Designing a minibinder against a Flavobacterium DUF2147 domain-containing protein

How does a small helical protein cover a surface where greasy and charged side chains lie side by side? Burying a nonpolar group is generally favorable, but burying a charge means stripping away its water, a cost that new interactions have to repay. This site on a DUF2147 domain-containing protein from Flavobacterium poses that problem, with strands and loops that mix isoleucines and aromatic rings with lysines, an arginine and an aspartate.

Target sequence: MKTFYLAVFIIATFFVPKQTQNSRDAVLGKWTNEDKTRVVEFVNTGISYNAIIRKAPDESIVGKNQITDIIYSNGIYNGKVNFPKKGKSYPCRLRIKNDGSIELTVKIGFINKSQIWTRIK

Starting binder, 65 residues: SPFEYMKELVEKYPELSEEHVEDILSLMLMMNDIDPNDPAVKKFSKELLKEHRKLHKEWEAKQAQ

All structures here, and all verdicts on whether a substitution helps, harms or preserves binding, are computed rather than measured.

In the starting model, the binder's second helix lies against the target's strands, while its first helix and the connecting loop meet target F110, I111 and K113. Each round makes one substitution in the reference, meaning the best design so far, and is judged against it. The starting binder is the first reference.

1. Y13R — predicted call: far worse. Binder Y13 sits in the loop between the first two helices and rests against target F110 and I111. Arginine keeps only F110. Elsewhere, binder M31 gains target L104, but binder L9 loses target I111, H20 loses I108, and S26 loses its hydrogen bond to K86. A flexible, charged side chain seems a poor replacement for a ring on this nonpolar patch.

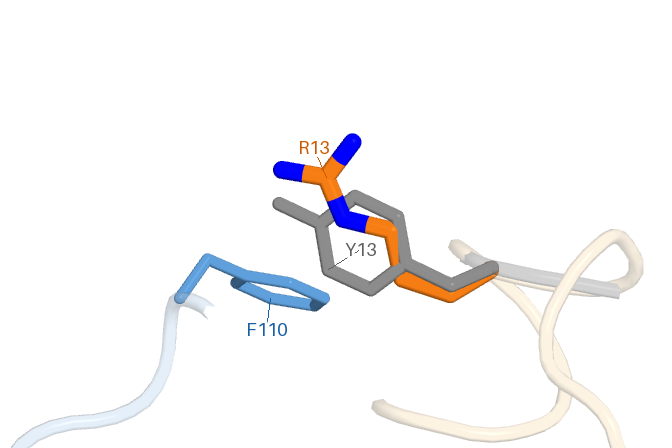
Y13R beside target F110, with the old binder laid onto the new pose, the old side chain gray, the new one orange and the target blue. Throughout, dashed lines are the polar contacts of just the one model drawn; a bond that most other predictions lack is treated as absent in the text.

2. Per the model, L27K probably impairs recognition of the target severely. Binder L27, in the second helix, nestles among target F83, V106, I108 and K113. The lysine variant cannot be placed reliably, so its contacts are unknown. A likely difficulty is that it brings a positive charge into a mostly hydrophobic site, next to a target lysine.

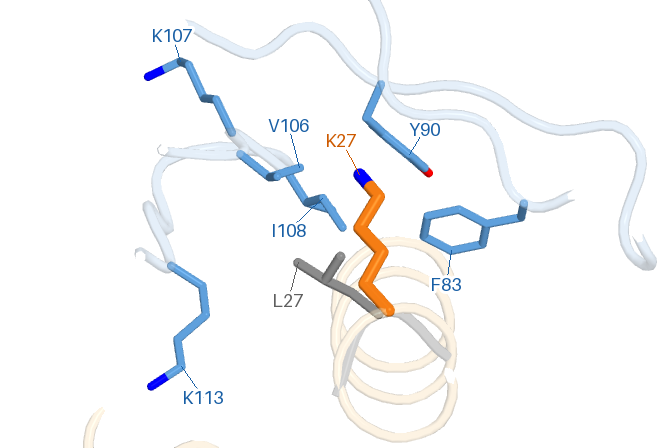
L27K laid onto the earlier design's pose, near target F83, V106, I108 and K113.

3. D23Y yields a binder that, compared to the reference, is predicted to grip the target far less firmly. Binder D23, a helical turn before L27, forms salt bridges with target K86 and K88, hydrogen-bonds to Y90 and lies against I108. No trustworthy complex emerges with tyrosine. Removing the negative charge, adding bulk, or both could be responsible.

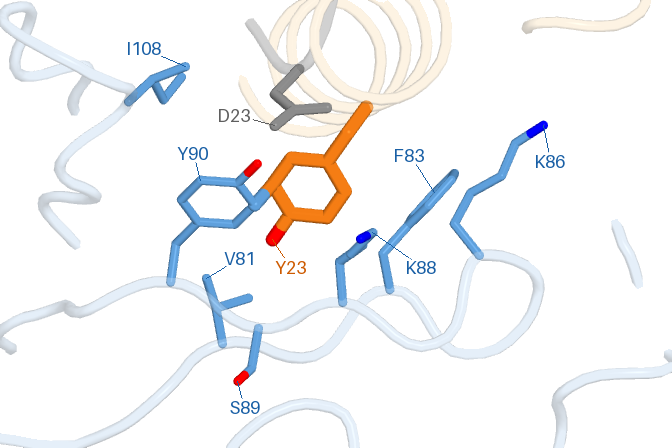
D23Y among target F83, K86, K88, Y90 and I108.

4. I24W — computed call: worse. Binder I24, on the second helix, touches target I108 and I111. Tryptophan keeps both, reaches target N112 and K113, and donates a hydrogen bond to the backbone of I108. However, binder L27 and M31 both lose target K113. The large ring may be making its own contacts at the expense of its neighbors' fit.

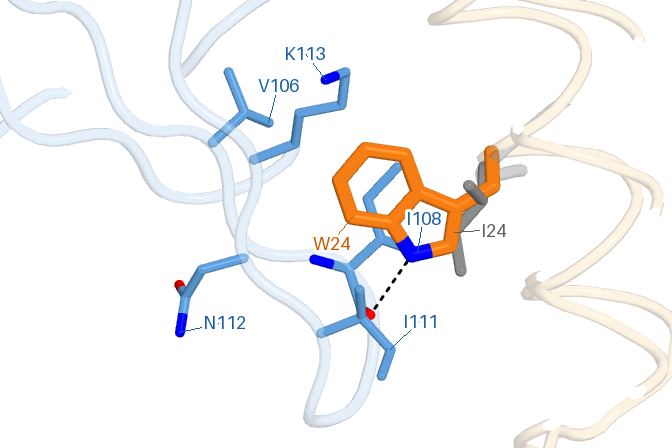
I24W with target I108, I111, N112 and K113.

5. According to the model, L16Q probably weakens recognition of the target. Binder L16 shares the connecting loop with Y13 and likewise leans on target F110 and I111. Glutamine retains F110 alone, which suggests that a polar amide covers this greasy pair less well than leucine does.

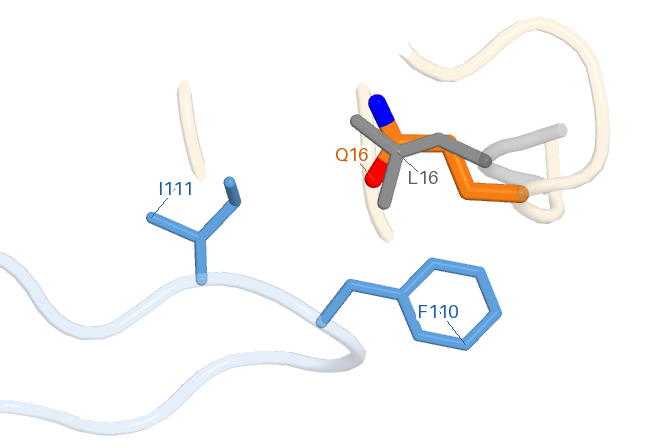
L16Q beside target F110 and I111.

6. L16V gives a binder expected to hold the target much less firmly than the reference does. Valine also keeps target F110 and loses I111, so being hydrophobic is evidently not enough. It is shorter than leucine and branches closer to the backbone, which may limit its reach. The contacts do not explain why the penalty exceeds glutamine's.

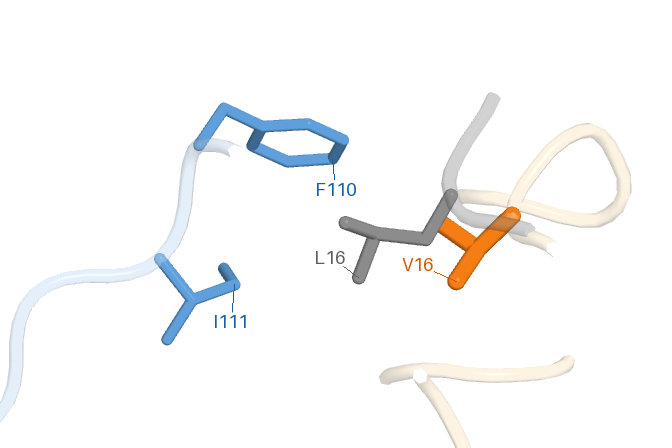
L16V beside target F110 and I111.

7. D23W — predicted call: far worse. As with tyrosine, the model finds no dependable binding arrangement. Tryptophan cannot reproduce the aspartate's salt bridges to target K86 and K88, and it needs much more room beside Y90. Since both replacements are large and neutral, the effects of size and charge remain entangled.

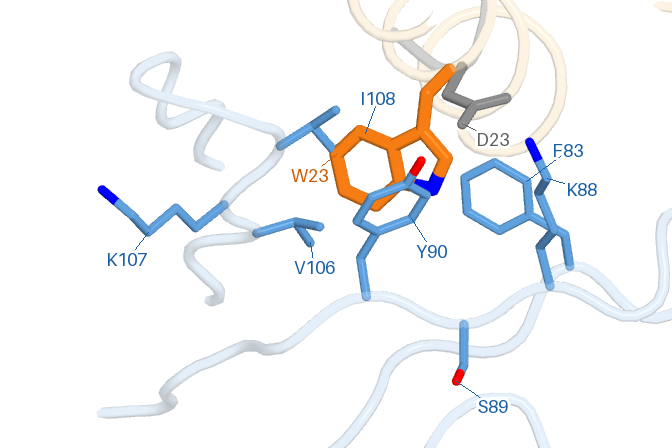
D23W laid onto the earlier design's pose, near target F83, K88, Y90 and I108.

8. Per the model, E19Q probably leaves recognition of the target intact, and the reference stays as it is. Binder E19, early in the second helix, forms a salt bridge with target K88, whereas the neutral glutamine only grazes that lysine. This ion pair appears to contribute little, perhaps because binder D23 already offers K88 a countercharge.

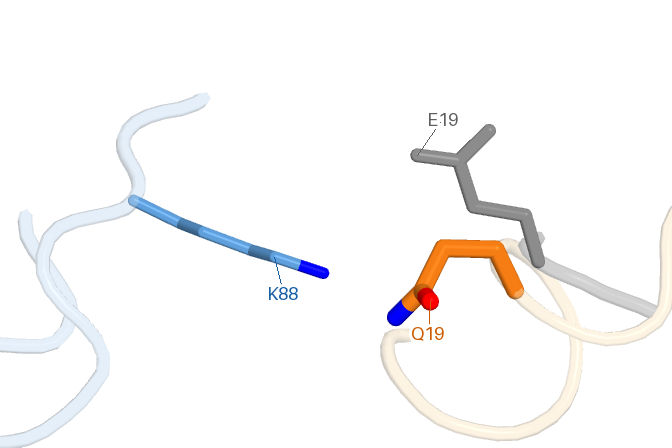
E19Q next to target K88.

9. L16Y yields a binder with a weaker predicted grip than the reference. Where leucine meets target F110 and I111, tyrosine scarcely brushes F110. Binder L9 and Y13 also lose target I111, and binder I24 loses target I108. Farther along, binder M30 gains target V81, and binder M31 gains target L104 and V106. The ring plausibly shifts the whole binder, with gains at one end failing to repay losses at the other.

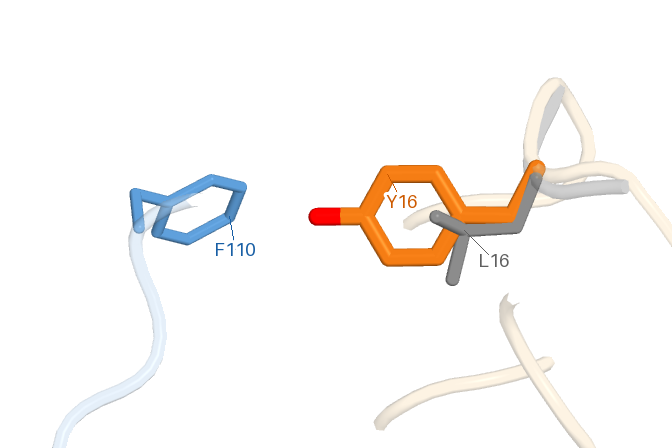
L16Y near target F110, with the old binder laid onto the new pose.

10. M31F — computed call: better. Binder M31, late in the second helix, lies against target K113 and Q115 and makes a backbone hydrogen bond to Q115. Phenylalanine preserves these interactions and adds target L104 and S114, although binder M30 loses its backbone hydrogen bond to target R38. A broad, rigid ring probably covers these strands more fully than the slender methionine. The M31F design becomes the reference.

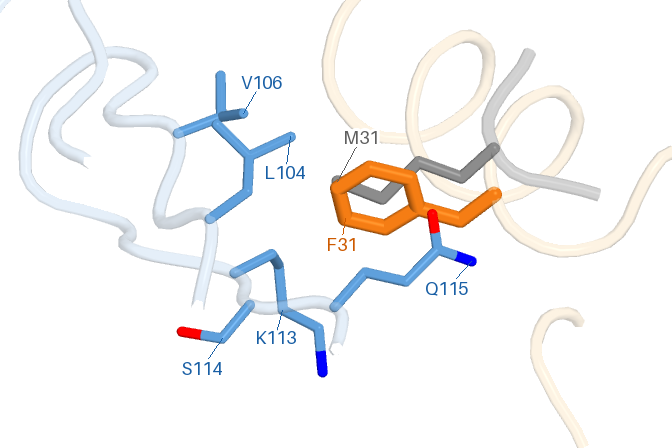
M31F with target L104, V106, K113, S114 and Q115.

11. In the model, I24L probably preserves recognition of the target, and it is not carried forward. Leucine touches target I108 and I111 just as isoleucine does. Taken with the tryptophan result, this suggests that the position suits a medium-sized aliphatic side chain and is tolerant about where it branches.

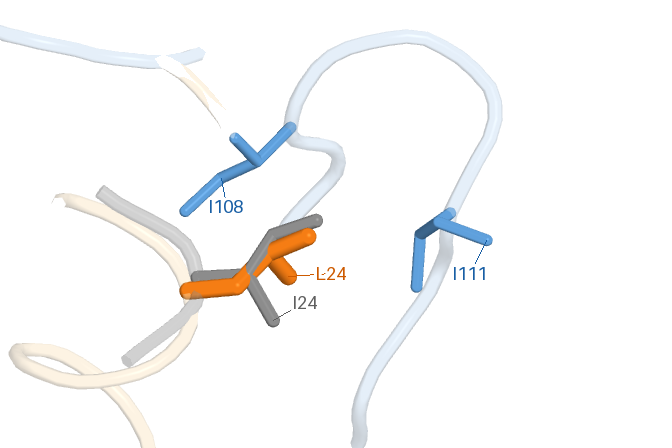
I24L against target I108 and I111.

12. E19K yields a binder predicted to grip the target about as firmly as the reference, which keeps E19. The salt bridge to target K88 gives way to a hydrogen bond with target Y90, and binder D23 loses its salt bridge to target K86. With both neutralization and reversal tolerated, the charge at position 19 seems unimportant. The pairing with K86 may also be dispensable, at least in this variant.

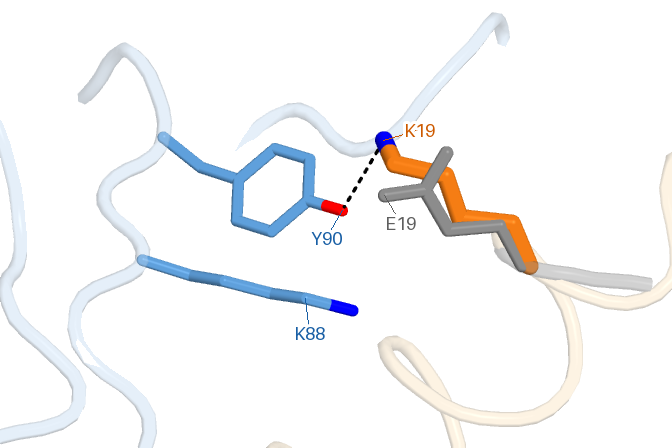
E19K near target K88 and Y90.

13. F31L — predicted call: worse. Leucine still touches target Q115 and keeps the backbone hydrogen bond to it, but gives up the ring's contacts with L104, K113 and S114. This supports the inference that phenylalanine's advantage comes from its reach and breadth across the strands. F31 stays.

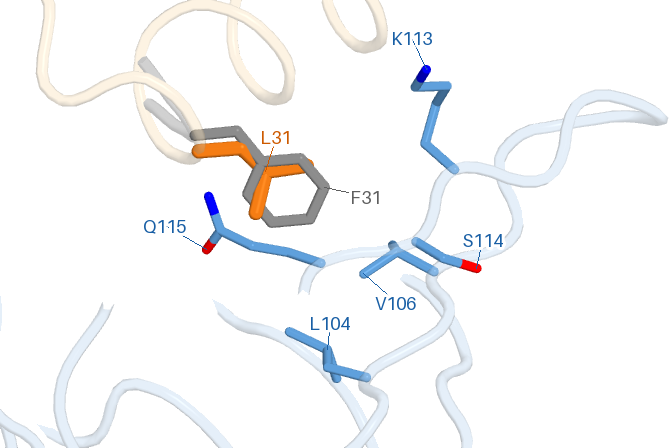
F31L with target L104, V106, K113, S114 and Q115.

14. Per the model, H20N probably leaves recognition of the target about the same, so histidine is retained. Binder H20, on the second helix, sits against target I108 and G109, where a strand turns into a loop. Asparagine keeps I108 and lets go of G109, implying that the glycine contact matters little.

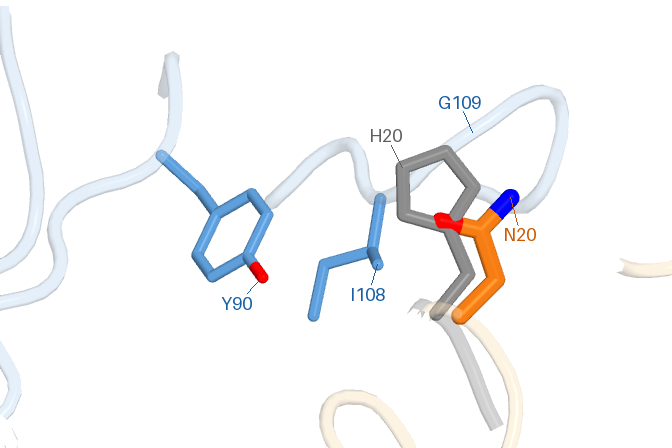
H20N near target Y90, I108 and G109.

15. H20T produces a binder whose modelled hold on the target is far weaker than the reference's. Threonine loses target G109 and hardly reaches I108. Binder E15, L16 and D23 also lose packing against target F110, I111 and K88, respectively, while binder D33 gains packing against target T37. Unlike histidine and asparagine, threonine branches right beside the backbone and has no flat group farther out, so it may seat this end of the helix poorly.

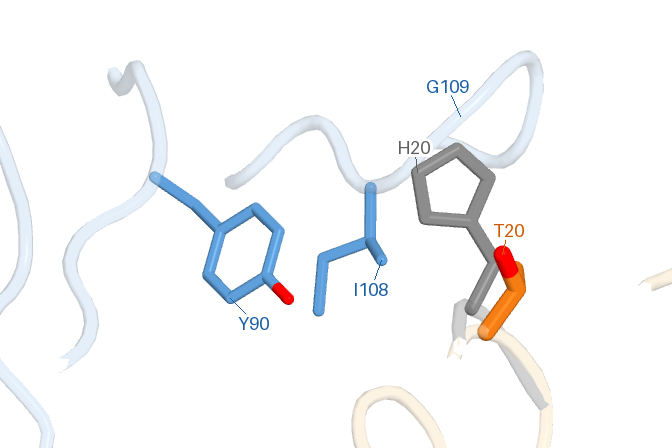
H20T near target Y90, I108 and G109.

16. L27V — computed call: worse. Valine maintains contact with target F83 and I108 but falls short of V106 and K113, and binder D23 no longer packs against target K88. Together with the lysine result, this suggests that position 27 needs both nonpolar character and enough length to fill its site.

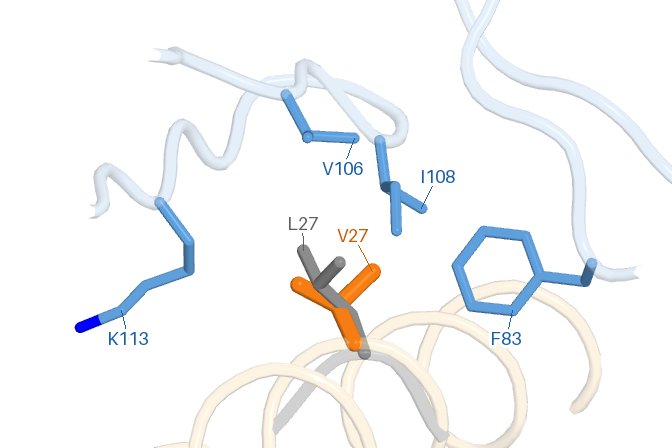
L27V among target F83, V106, I108 and K113.

17. According to the model, N32H probably enhances recognition of the target. Binder N32, at the end of the second helix, has no consistent partner on the target, whereas histidine hydrogen-bonds to D35 in a target loop. Binder F31 also gains a backbone hydrogen bond to target N33 and contact with V106, and binder D33 settles against target T37. The longer side chain can donate a hydrogen bond to a carboxylate and may thereby draw this end of the helix closer. N32H is carried forward.

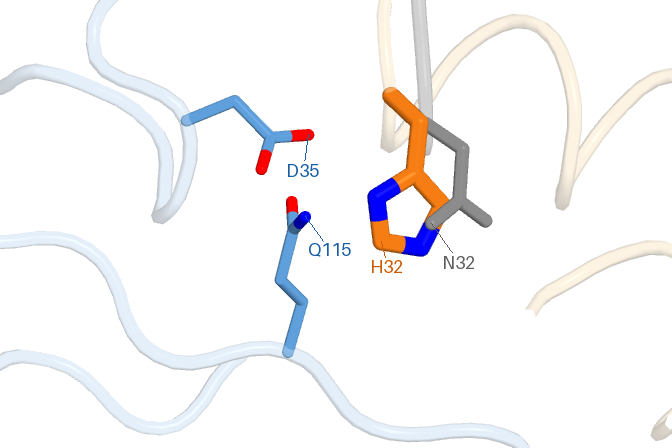
N32H with target D35 and Q115.

The best design overall combines M31F and N32H, and it is predicted to bind far better than the starting binder.

Final sequence: SPFEYMKELVEKYPELSEEHVEDILSLMLMFHDIDPNDPAVKKFSKELLKEHRKLHKEWEAKQAQ

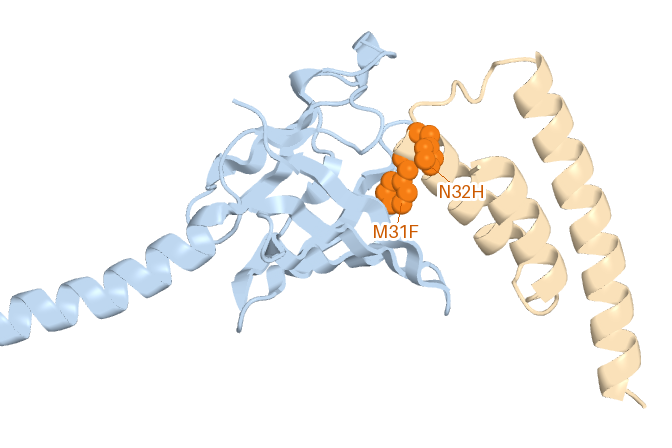
The whole final complex, with the target pale blue, the binder pale orange, and the side chains introduced by M31F and N32H as orange spheres.

What does this target want from a binder? The predictions favor a closely fitted hydrophobic face. In the binder's loop, Y13 and L16 cover target F110 and I111, and every replacement tried at either position loses I111 and fares worse. Along the second helix, the preference is for isoleucine or leucine at 24, leucine at 27 to span target F83, V106 and I108, and phenylalanine at 31 to extend the coverage to target L104.

Around that face, the predictions favor particular polar side chains: aspartate at 23 facing target K88 and Y90, histidine or asparagine at 20 against target I108, and histidine at 32 to reach target D35. Binder position 19 is permissive, accepting an acidic, neutral or basic side chain.

The predictions argue against a positive charge at binder position 13 or 27, bulky aromatics at 16, 23 or 24, and a polar amide at 16. They also disfavor short side chains that branch next to the backbone at 16, 20 or 27, and trading the ring at 31 for leucine.